Interviewer: The target is a putative pre-16S rRNA nuclease from Eubacteriales: MIILGIDLGKARTGVAVCDRAEMLASPLCVIHERSKERLLERIAQLSEERRAEQIALGLPKNMDGSEGESAQNAREFGALLQEKTGLPVAFVDERGTTVTAHGYLNQTDVRGKKRKAVVDSVAAVIILQNYLDYRRNCL

The starting design is a 93-residue minibinder: QSILQLFLLLMLFLAEKAKKDGVSDKEAIKLLKEFARNFFAVFFKELGDKKGEEEFEKMLDSMDDKEFRKFMYNLGKRNMSDDDFRRFKKFFQ

Folding the sequences together gives this model.
Amino acid sequence: MIILGIDLGKARTGVAVCDRAEMLASPLCVIHERSKERLLERIAQLSEERRAEQIALGLPKNMDGSEGESAQNAREFGALLQEKTGLPVAFVDERGTTVTAHGYLNQTDVRGKKRKAVVDSVAAVIILQNYLDYRRNCL
Amino acid sequence: QSILQLFLLLMLFLAEKAKKDGVSDKEAIKLLKEFARNFFAVFFKELGDKKGEEEFEKMLDSMDDKEFRKFMYNLGKRNMSDDDFRRFKKFFQ
Repeated sequence: MIILGIDLGKARTGVAVCDRAEMLASPLCVIHERSKERLLERIAQLSEERRAEQIALGLPKNMDGSEGESAQNAREFGALLQEKTGLPVAFVDERGTTVTAHGYLNQTDVRGKKRKAVVDSVAAVIILQNYLDYRRNCL
Repeated sequence: QSILQLFLLLMLFLAEKAKKDGVSDKEAIKLLKEFARNFFAVFFKELGDKKGEEEFEKMLDSMDDKEFRKFMYNLGKRNMSDDDFRRFKKFFQ
């Protein structure tokens, strides 16, 4: 199954894609868009171009597992995305992913706005790879 | 520099996951090469450097699996900490 991984952001949204065999996630693009409607349209276009069959959307829970505003925004976006694309949307817990991405940034001293966009694509890869691991081990 | 180090750490993460999942060495190298292509395609697009993207893709396409392993080994040796490189080199020897 070809699956898109999404790291939803206010100004930049990272997108990853996997191979048909679901072995490895890789970066696809970064969408520079603040408009929810235009972002939905861009993701729908990408899903069609790549023949995606599912979307894995990051769910930014608080470290204690509770859901704040960011998690609610992701759930709302996921519902709109499923409506627009007709594709199932799975939510992926970002807690470990966020720590890992920040850890790599601290080790590498990544700076600049353009470099931060690359980081968003990394987070999307980690989200999708964690989802692929879940599918293999728990489904 | 910093982007290169981020790339190498993510390559290590993905290589370790592929091995844990029982992916063959040959298939893992193919997937990691495709990851490298896509990572730097995003990087060059964000810089607005179409020529850099095209030249990097041509370089990767010219490499067989042995050449790619050696390329990654040398890149890791030059740019990773000793601890991270000890884990990394196992996948690219």

Where do they meet?

Designer: The binder's first helix runs from the target's loop at D109 and V110, past Y104 and V122, to Q129, D133 and R136. Its second helix covers target M23 and L24, the strand residues S26, P27 and H32, and helical A117 and V118. The site has a largely nonpolar middle and charged edges. Every structure and binding effect here is computed, not measured.

Interviewer: Is complex formation favoured or disfavoured by the binder mutations L10→K and L14→P?

Designer: Strongly disfavoured, in the prediction. Both leucines sit in the first helix, L10 against target V122 and L14 against target L24 and Q129. The variant cannot be placed reliably, so its contacts are unknown. Plausibly, lysine brings charge onto a nonpolar patch while proline disrupts the helix. The starting design remains the incumbent, our best so far and the base for the next variant.

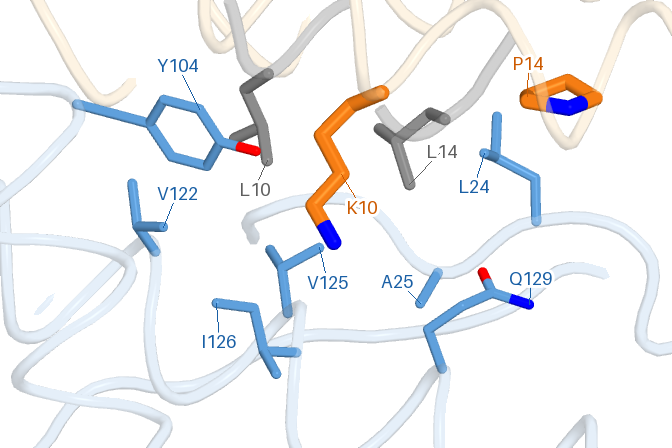
L10→K and L14→P near target L24, V122 and Q129, with old side chains gray, new ones orange and target residues blue. These views use one predicted model apiece and draw its polar contacts as dashes; the text follows the consensus of the predictions, so the two can differ.

Interviewer: Is Q5→R with D21→Y favourable or unfavourable for binding?

Designer: Predicted to be highly favourable, and this becomes the incumbent. In the first helix, position 5 touches target T108 either way. D21 forms a salt bridge with target R136 but sits near the negative D133. Tyrosine lies against both and hydrogen-bonds to D133. Relieving that repulsion is the likely benefit, though the two mutations aren't separated.

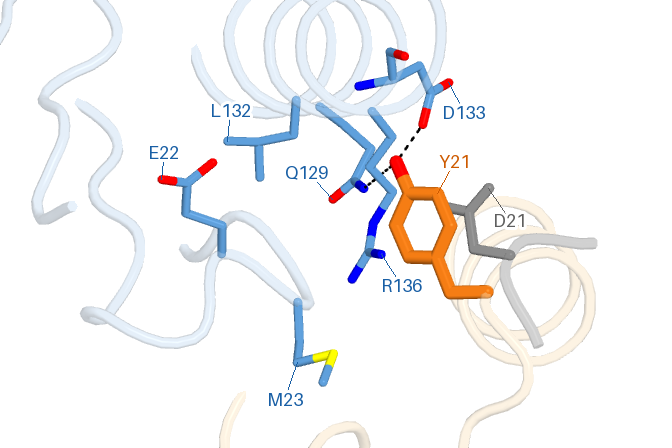
D21→Y with target M23, D133 and R136.

Interviewer: Imagine the incumbent with only V42→A and F43→M changed. How would its affinity compare?

Designer: Its modelled affinity is much lower. In the second helix, V42 rests on target P27, whereas alanine only grazes P27 and L28. Methionine keeps the phenylalanine's contact with target V118. A looser fit over the proline may be responsible, but losing the aromatic ring could also matter.

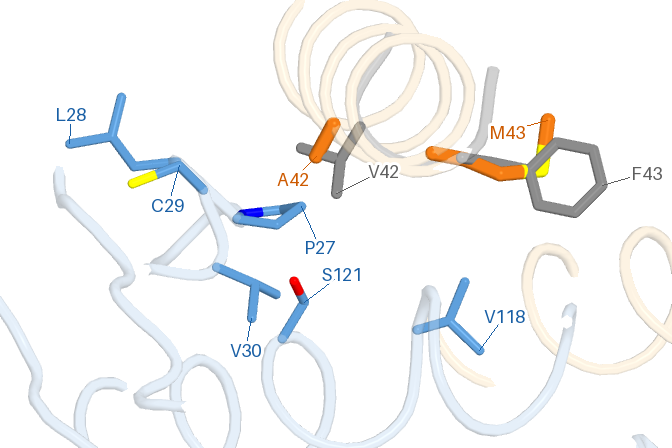
V42→A and F43→M with target P27, L28 and V118.

Interviewer: Does S2→A together with V42→A raise binding?

Designer: It doesn't; predicted binding falls sharply. S2, at the start of the first helix, touches target T108 and V110 and hydrogen-bonds to the D109 backbone. Without the hydroxyl, only the V110 contact remains. A42 again scarcely reaches target P27, so either loss could contribute.

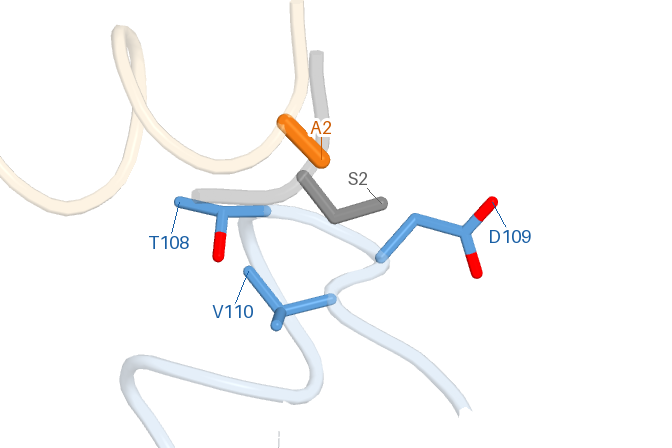
S2→A with target T108, D109 and V110.

Interviewer: Evaluate L14→K with R78→K: better binder, worse, or equivalent?

Designer: A far worse binder, as modelled. K14 keeps the leucine's contact with target L24 and hydrogen-bonds to Q129 and the A25 backbone. Position 78, in the fourth helix, has no lasting target contact either way. Elsewhere, binder L9, F13 and F35 lose target Y104, Q129 and V125 respectively, which may outweigh the gains in this variant.

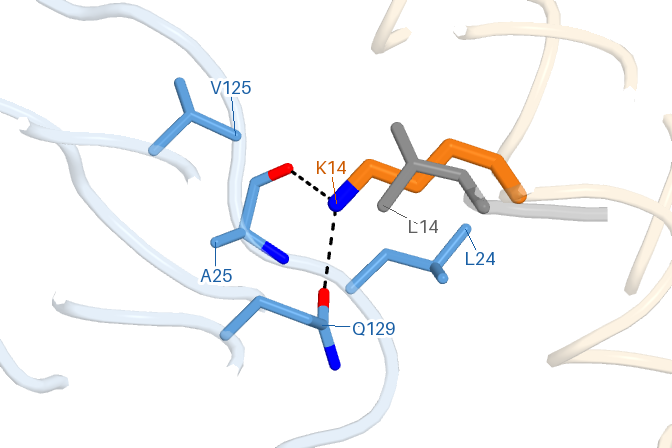
L14→K with target L24, A25 and Q129.

Interviewer: Do V42→A and E54→K favour or disfavour the complex?

Designer: They are predicted to disfavour it heavily. Position 54, in the third helix, stays off the target, while alanine at 42 again gives up the close fit on target P27. That recurring loss suggests the valine's branched side chain matters, although the charge reversal could act indirectly.

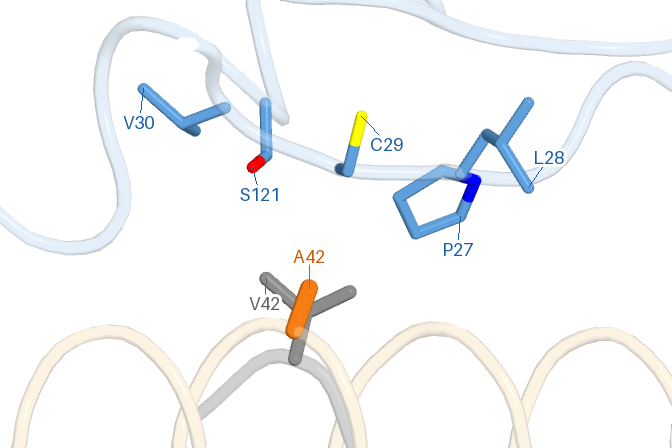
V42→A with target P27, L28 and S121.

Interviewer: State whether L32→F with E46→V is favourable or unfavourable.

Designer: Very unfavourable, by prediction. Both are in the second helix. Phenylalanine at 32 meets target L24 more fully than leucine does. But E46 lies along target V30, H32 and A117 and hydrogen-bonds to H32, while valine merely brushes A117. It probably lacks both the reach and the polarity for that spot.

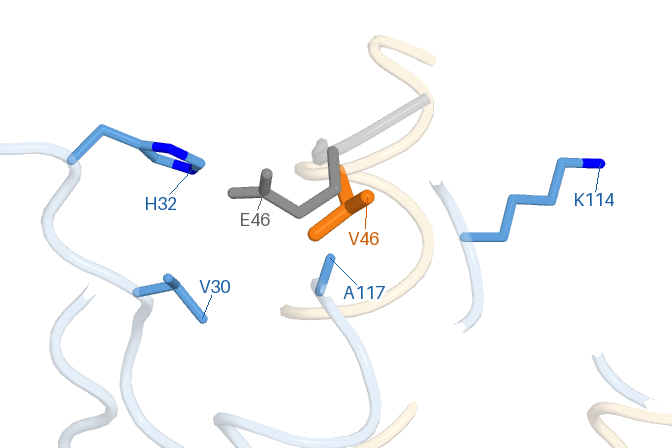
E46→V with target V30, H32 and A117.

Interviewer: Suppose a variant differs by K17→Q, L32→F and E46→D. Where would its affinity stand?

Designer: Far below the incumbent's, as computed. Glutamine at 17, in the first helix, keeps target Q129 but loses the salt bridge to D133. F32 again meets target L24. Aspartate at 46 retains the charge but is a carbon shorter, and bonds to the target's A117 backbone instead of H32. Either lost polar link could be costly, and F32 isn't cleared.

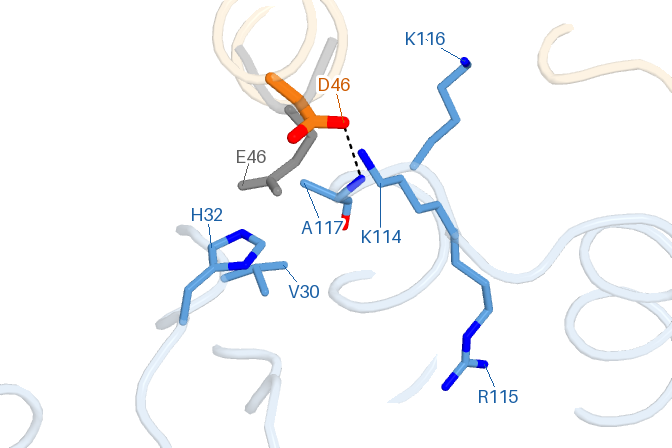
E46→D with target V30, H32 and A117.

Interviewer: Say whether F13→K with F43→A raises binding.

Designer: No, it greatly lowers predicted binding. F13, in the first helix, leans on target Q129, while lysine only skims Y104. Alanine at 43 still touches target V118, with much less surface to offer. Removing two large rings probably leaves the interface poorly filled.

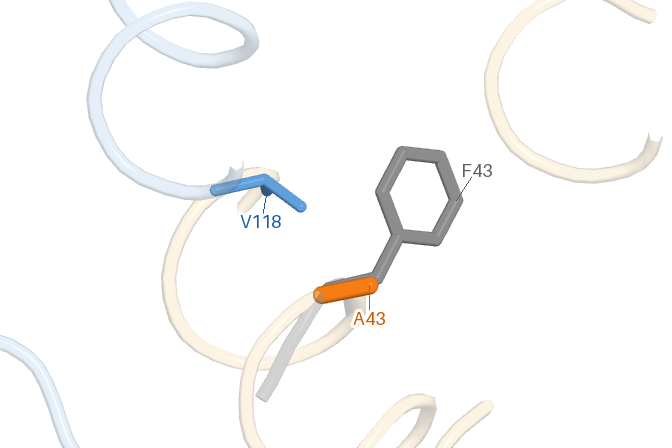
F43→A with target V118.

Interviewer: How do L10→M, E27→Q and F71→Y rate: better, worse, or equivalent?

Designer: A better predicted binder, and all three carry forward. L10 touches target Y104 and V122; the longer, flexible methionine keeps these and reaches V125 and I126. Positions 27 and 71, in the second and fourth helices, make no stable target contact before or after. Fuller coverage of the nonpolar patch is a reasonable explanation, though M10 isn't tested alone.

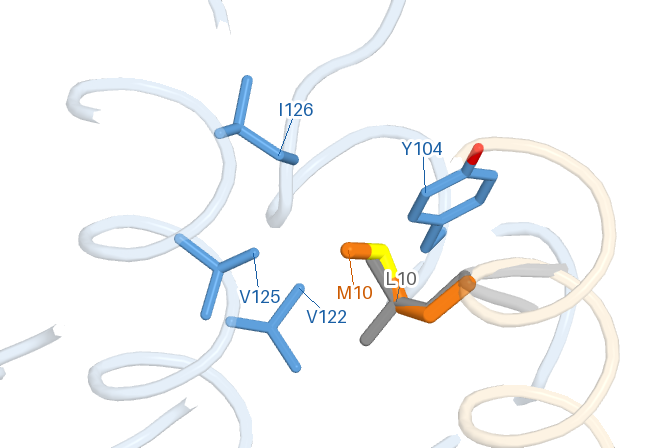
L10→M with target Y104, V122, V125 and I126.

Interviewer: Is association favoured or disfavoured by I3→R and F13→S?

Designer: Strongly disfavoured in the model. I3, early in the first helix, nestles against target V110, R115 and V118. Arginine loses these and sits near target K114, where repulsion is likely. Serine at 13 hydrogen-bonds to target Y104 but gives up the ring's contacts with V99 and Q129.

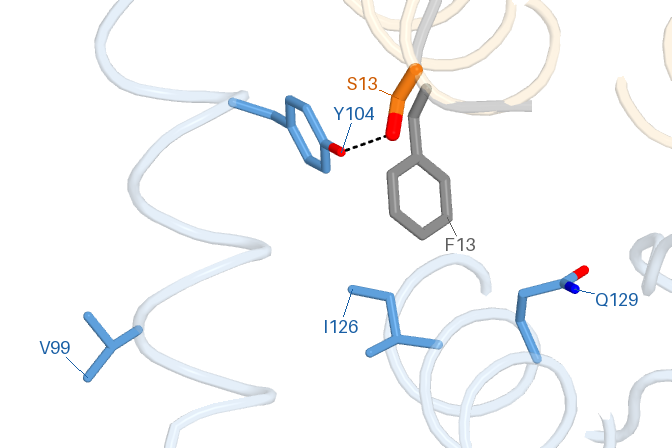
F13→S with target V99, Y104 and Q129.

Interviewer: Are N38→I and F39→I favourable or unfavourable for binding?

Designer: Predicted to be very unfavourable. In the second helix, isoleucine at 38 still touches target P27 but cannot make the asparagine's hydrogen bond to S26. Position 39 trades target V118 and V122 for P27. The pair seems to sacrifice both a polar anchor and the reach to the target's helix.

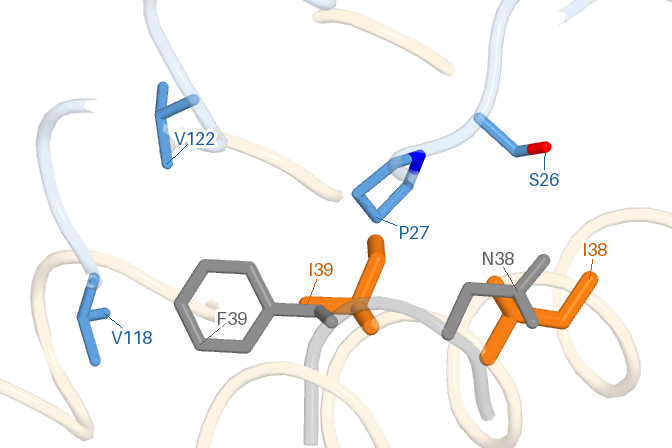
N38→I and F39→I with target S26, P27, V118 and V122.

Interviewer: Picture the incumbent with L14→K and V23→A. How would affinity compare?

Designer: Predicted affinity is higher, making this the new incumbent. Lysine again keeps target L24 and hydrogen-bonds to Q129 and the A25 backbone. In the binder's loop, A23 settles against target M23, which valine hardly reaches. The same lysine contacts appear in the much poorer variant with R78→K, so they don't explain the difference. The partner mutation or the changed background, now including M10, may be decisive.

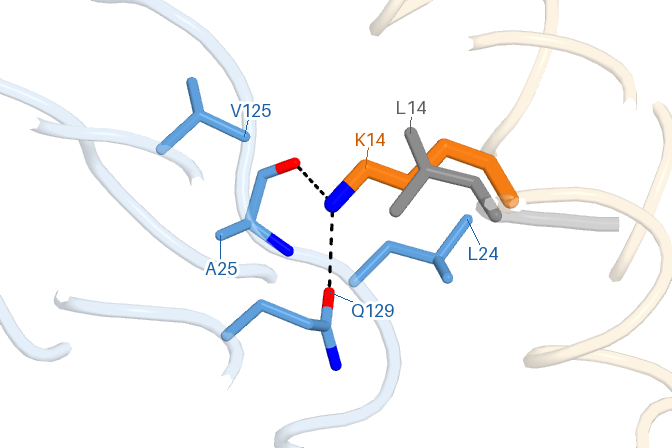
L14→K with target L24, A25, V125 and Q129.

Interviewer: Do K17→M, A18→S and F35→Y raise binding?

Designer: They don't; computed binding drops steeply. Methionine at 17 loses the salt bridge to target D133 and most of its hold on L24 and Q129. Next door, serine loosens the alanine's contact with target L24. In the second helix, Y35 covers target S26 and P27 as phenylalanine does, so the visible damage is mainly in the first helix.

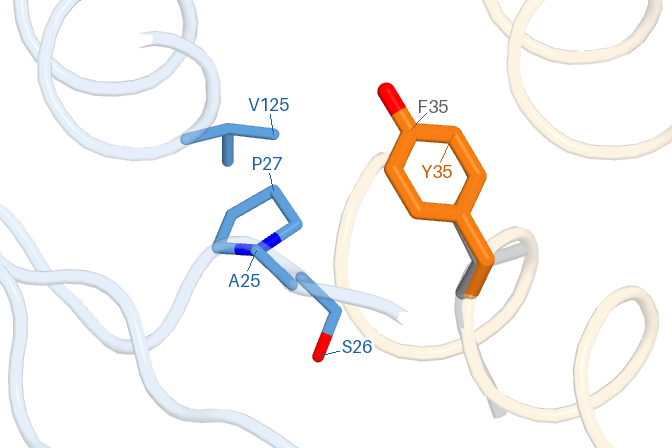
F35→Y with target S26, P27 and V125.

Interviewer: Evaluate I3→K with V42→A.

Designer: A far worse binder by prediction, with no dependable bound arrangement to inspect. In the incumbent, I3 contacts target V110 and V118, and V42 contacts target P27 and L28. Weakening a nonpolar anchor on each helix may be too much.

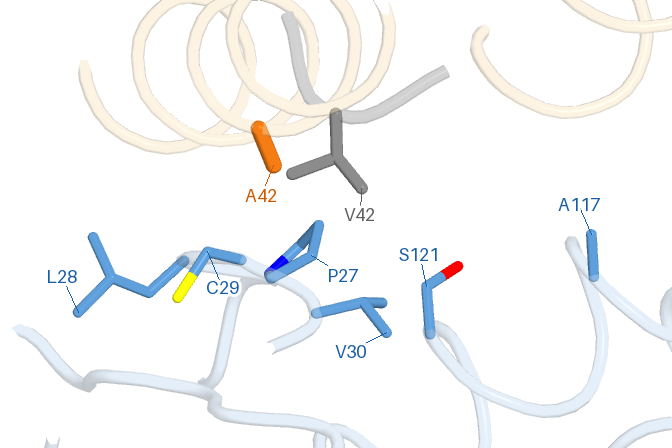
V42→A with target P27 and L28.

Interviewer: Would K17→S and F35→N favour or disfavour complex formation?

Designer: They are expected to disfavour it greatly. The variant's placement is too uncertain to read new contacts. Serine cannot replace K17's salt bridge to target D133, and a small, polar asparagine is probably a poor substitute for the ring over target S26 and P27.

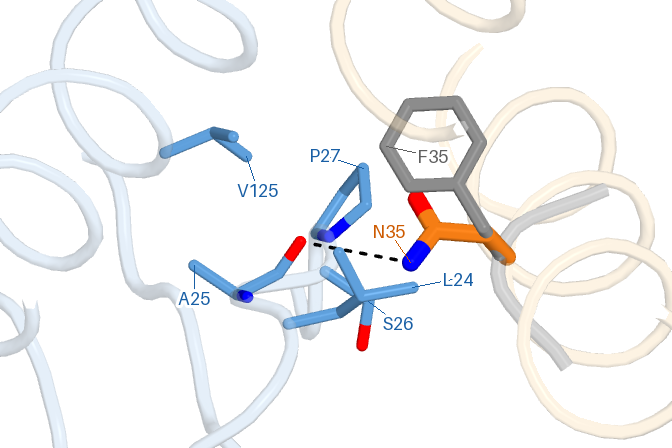
F35→N with target S26, P27 and V125.

Interviewer: And L6→F with L9→E, favourable or unfavourable?

Designer: Highly unfavourable, as modelled. In the first helix, L6 fits among target Y104, L105, T108, V110 and V118. Phenylalanine gains V122 there but loses T108 and V110. L9 rests on target Y104 and T108, whereas glutamate only grazes Q107. Altered shape at one position and added charge at the other could each spoil the fit.

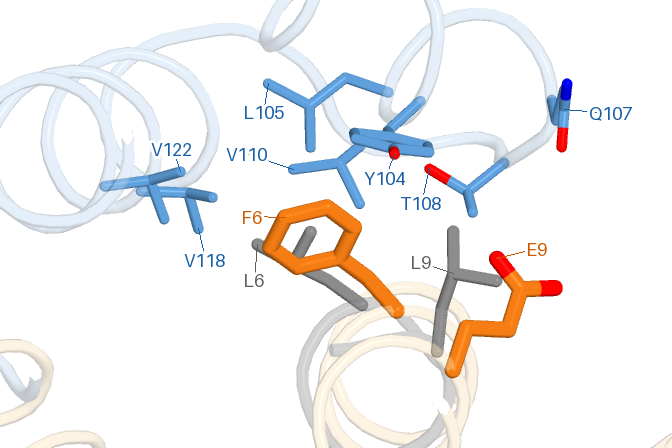
L6→F and L9→E with target Y104, L105, Q107, T108 and V118.

Interviewer: If only S2→Y and L6→A change, how does affinity compare?

Designer: Predicted affinity is much lower. Tyrosine at 2 shifts from target V110 to T108 and D109. Alanine at 6 abandons the leucine's cluster, keeping just a faint touch on target T108. That probably leaves a gap which the tyrosine cannot make up for.

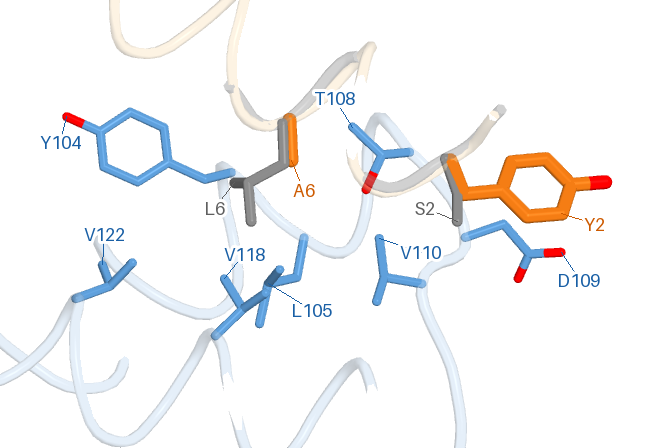
L6→A and S2→Y with target Y104, T108, D109 and V110.

Interviewer: Which design comes out best overall?

Designer: The one carrying Q5→R, L10→M, L14→K, D21→Y, V23→A, E27→Q and F71→Y. It is predicted to bind far better than the start, with a confidently modelled interface.

Its sequence is: QSILRLFLLMMLFKAEKAKKYGASDKQAIKLLKEFARNFFAVFFKELGDKKGEEEFEKMLDSMDDKEFRKYMYNLGKRNMSDDDFRRFKKFFQ

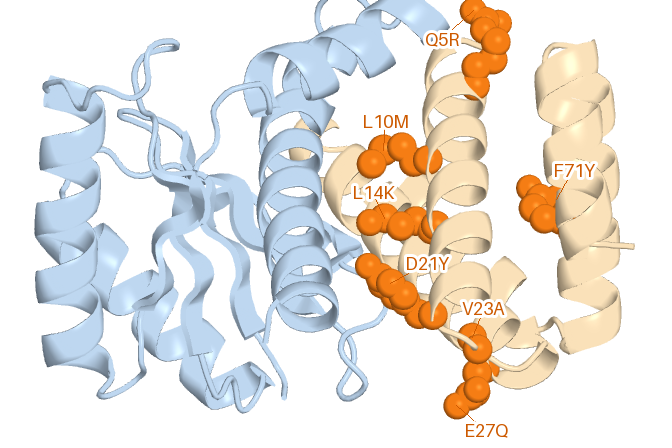
The final complex, with the target pale blue, the binder pale orange and side chains that differ from the start as orange spheres.

Interviewer: What does this target want from a binder?

Designer: The predictions favour a well-filled nonpolar middle, though mutations come in groups, so individual preferences are inferences. On the binder's first helix, that means aliphatic I3, L6 and L9 against the target surface around Y104, V110 and V118, flexible M10 at target V122, and a ring at 13. On the second, it means F35 and branched V42 over target P27, with aromatic bulk kept at 39 and 43.

Around that, they favour polar groups with enough reach: binder K17 and Y21 at target D133, N38 at target S26, and E46 at target H32. Binder K14 can link target A25 and Q129, but its value seems to depend on context.

They argue against an acid beside target D133, charge at binder positions 3, 9, 10 or 13, proline within the first helix, and shrinking binder L6 or V42 to alanine. A new contact seldom appears to repay the loss of one of those anchors.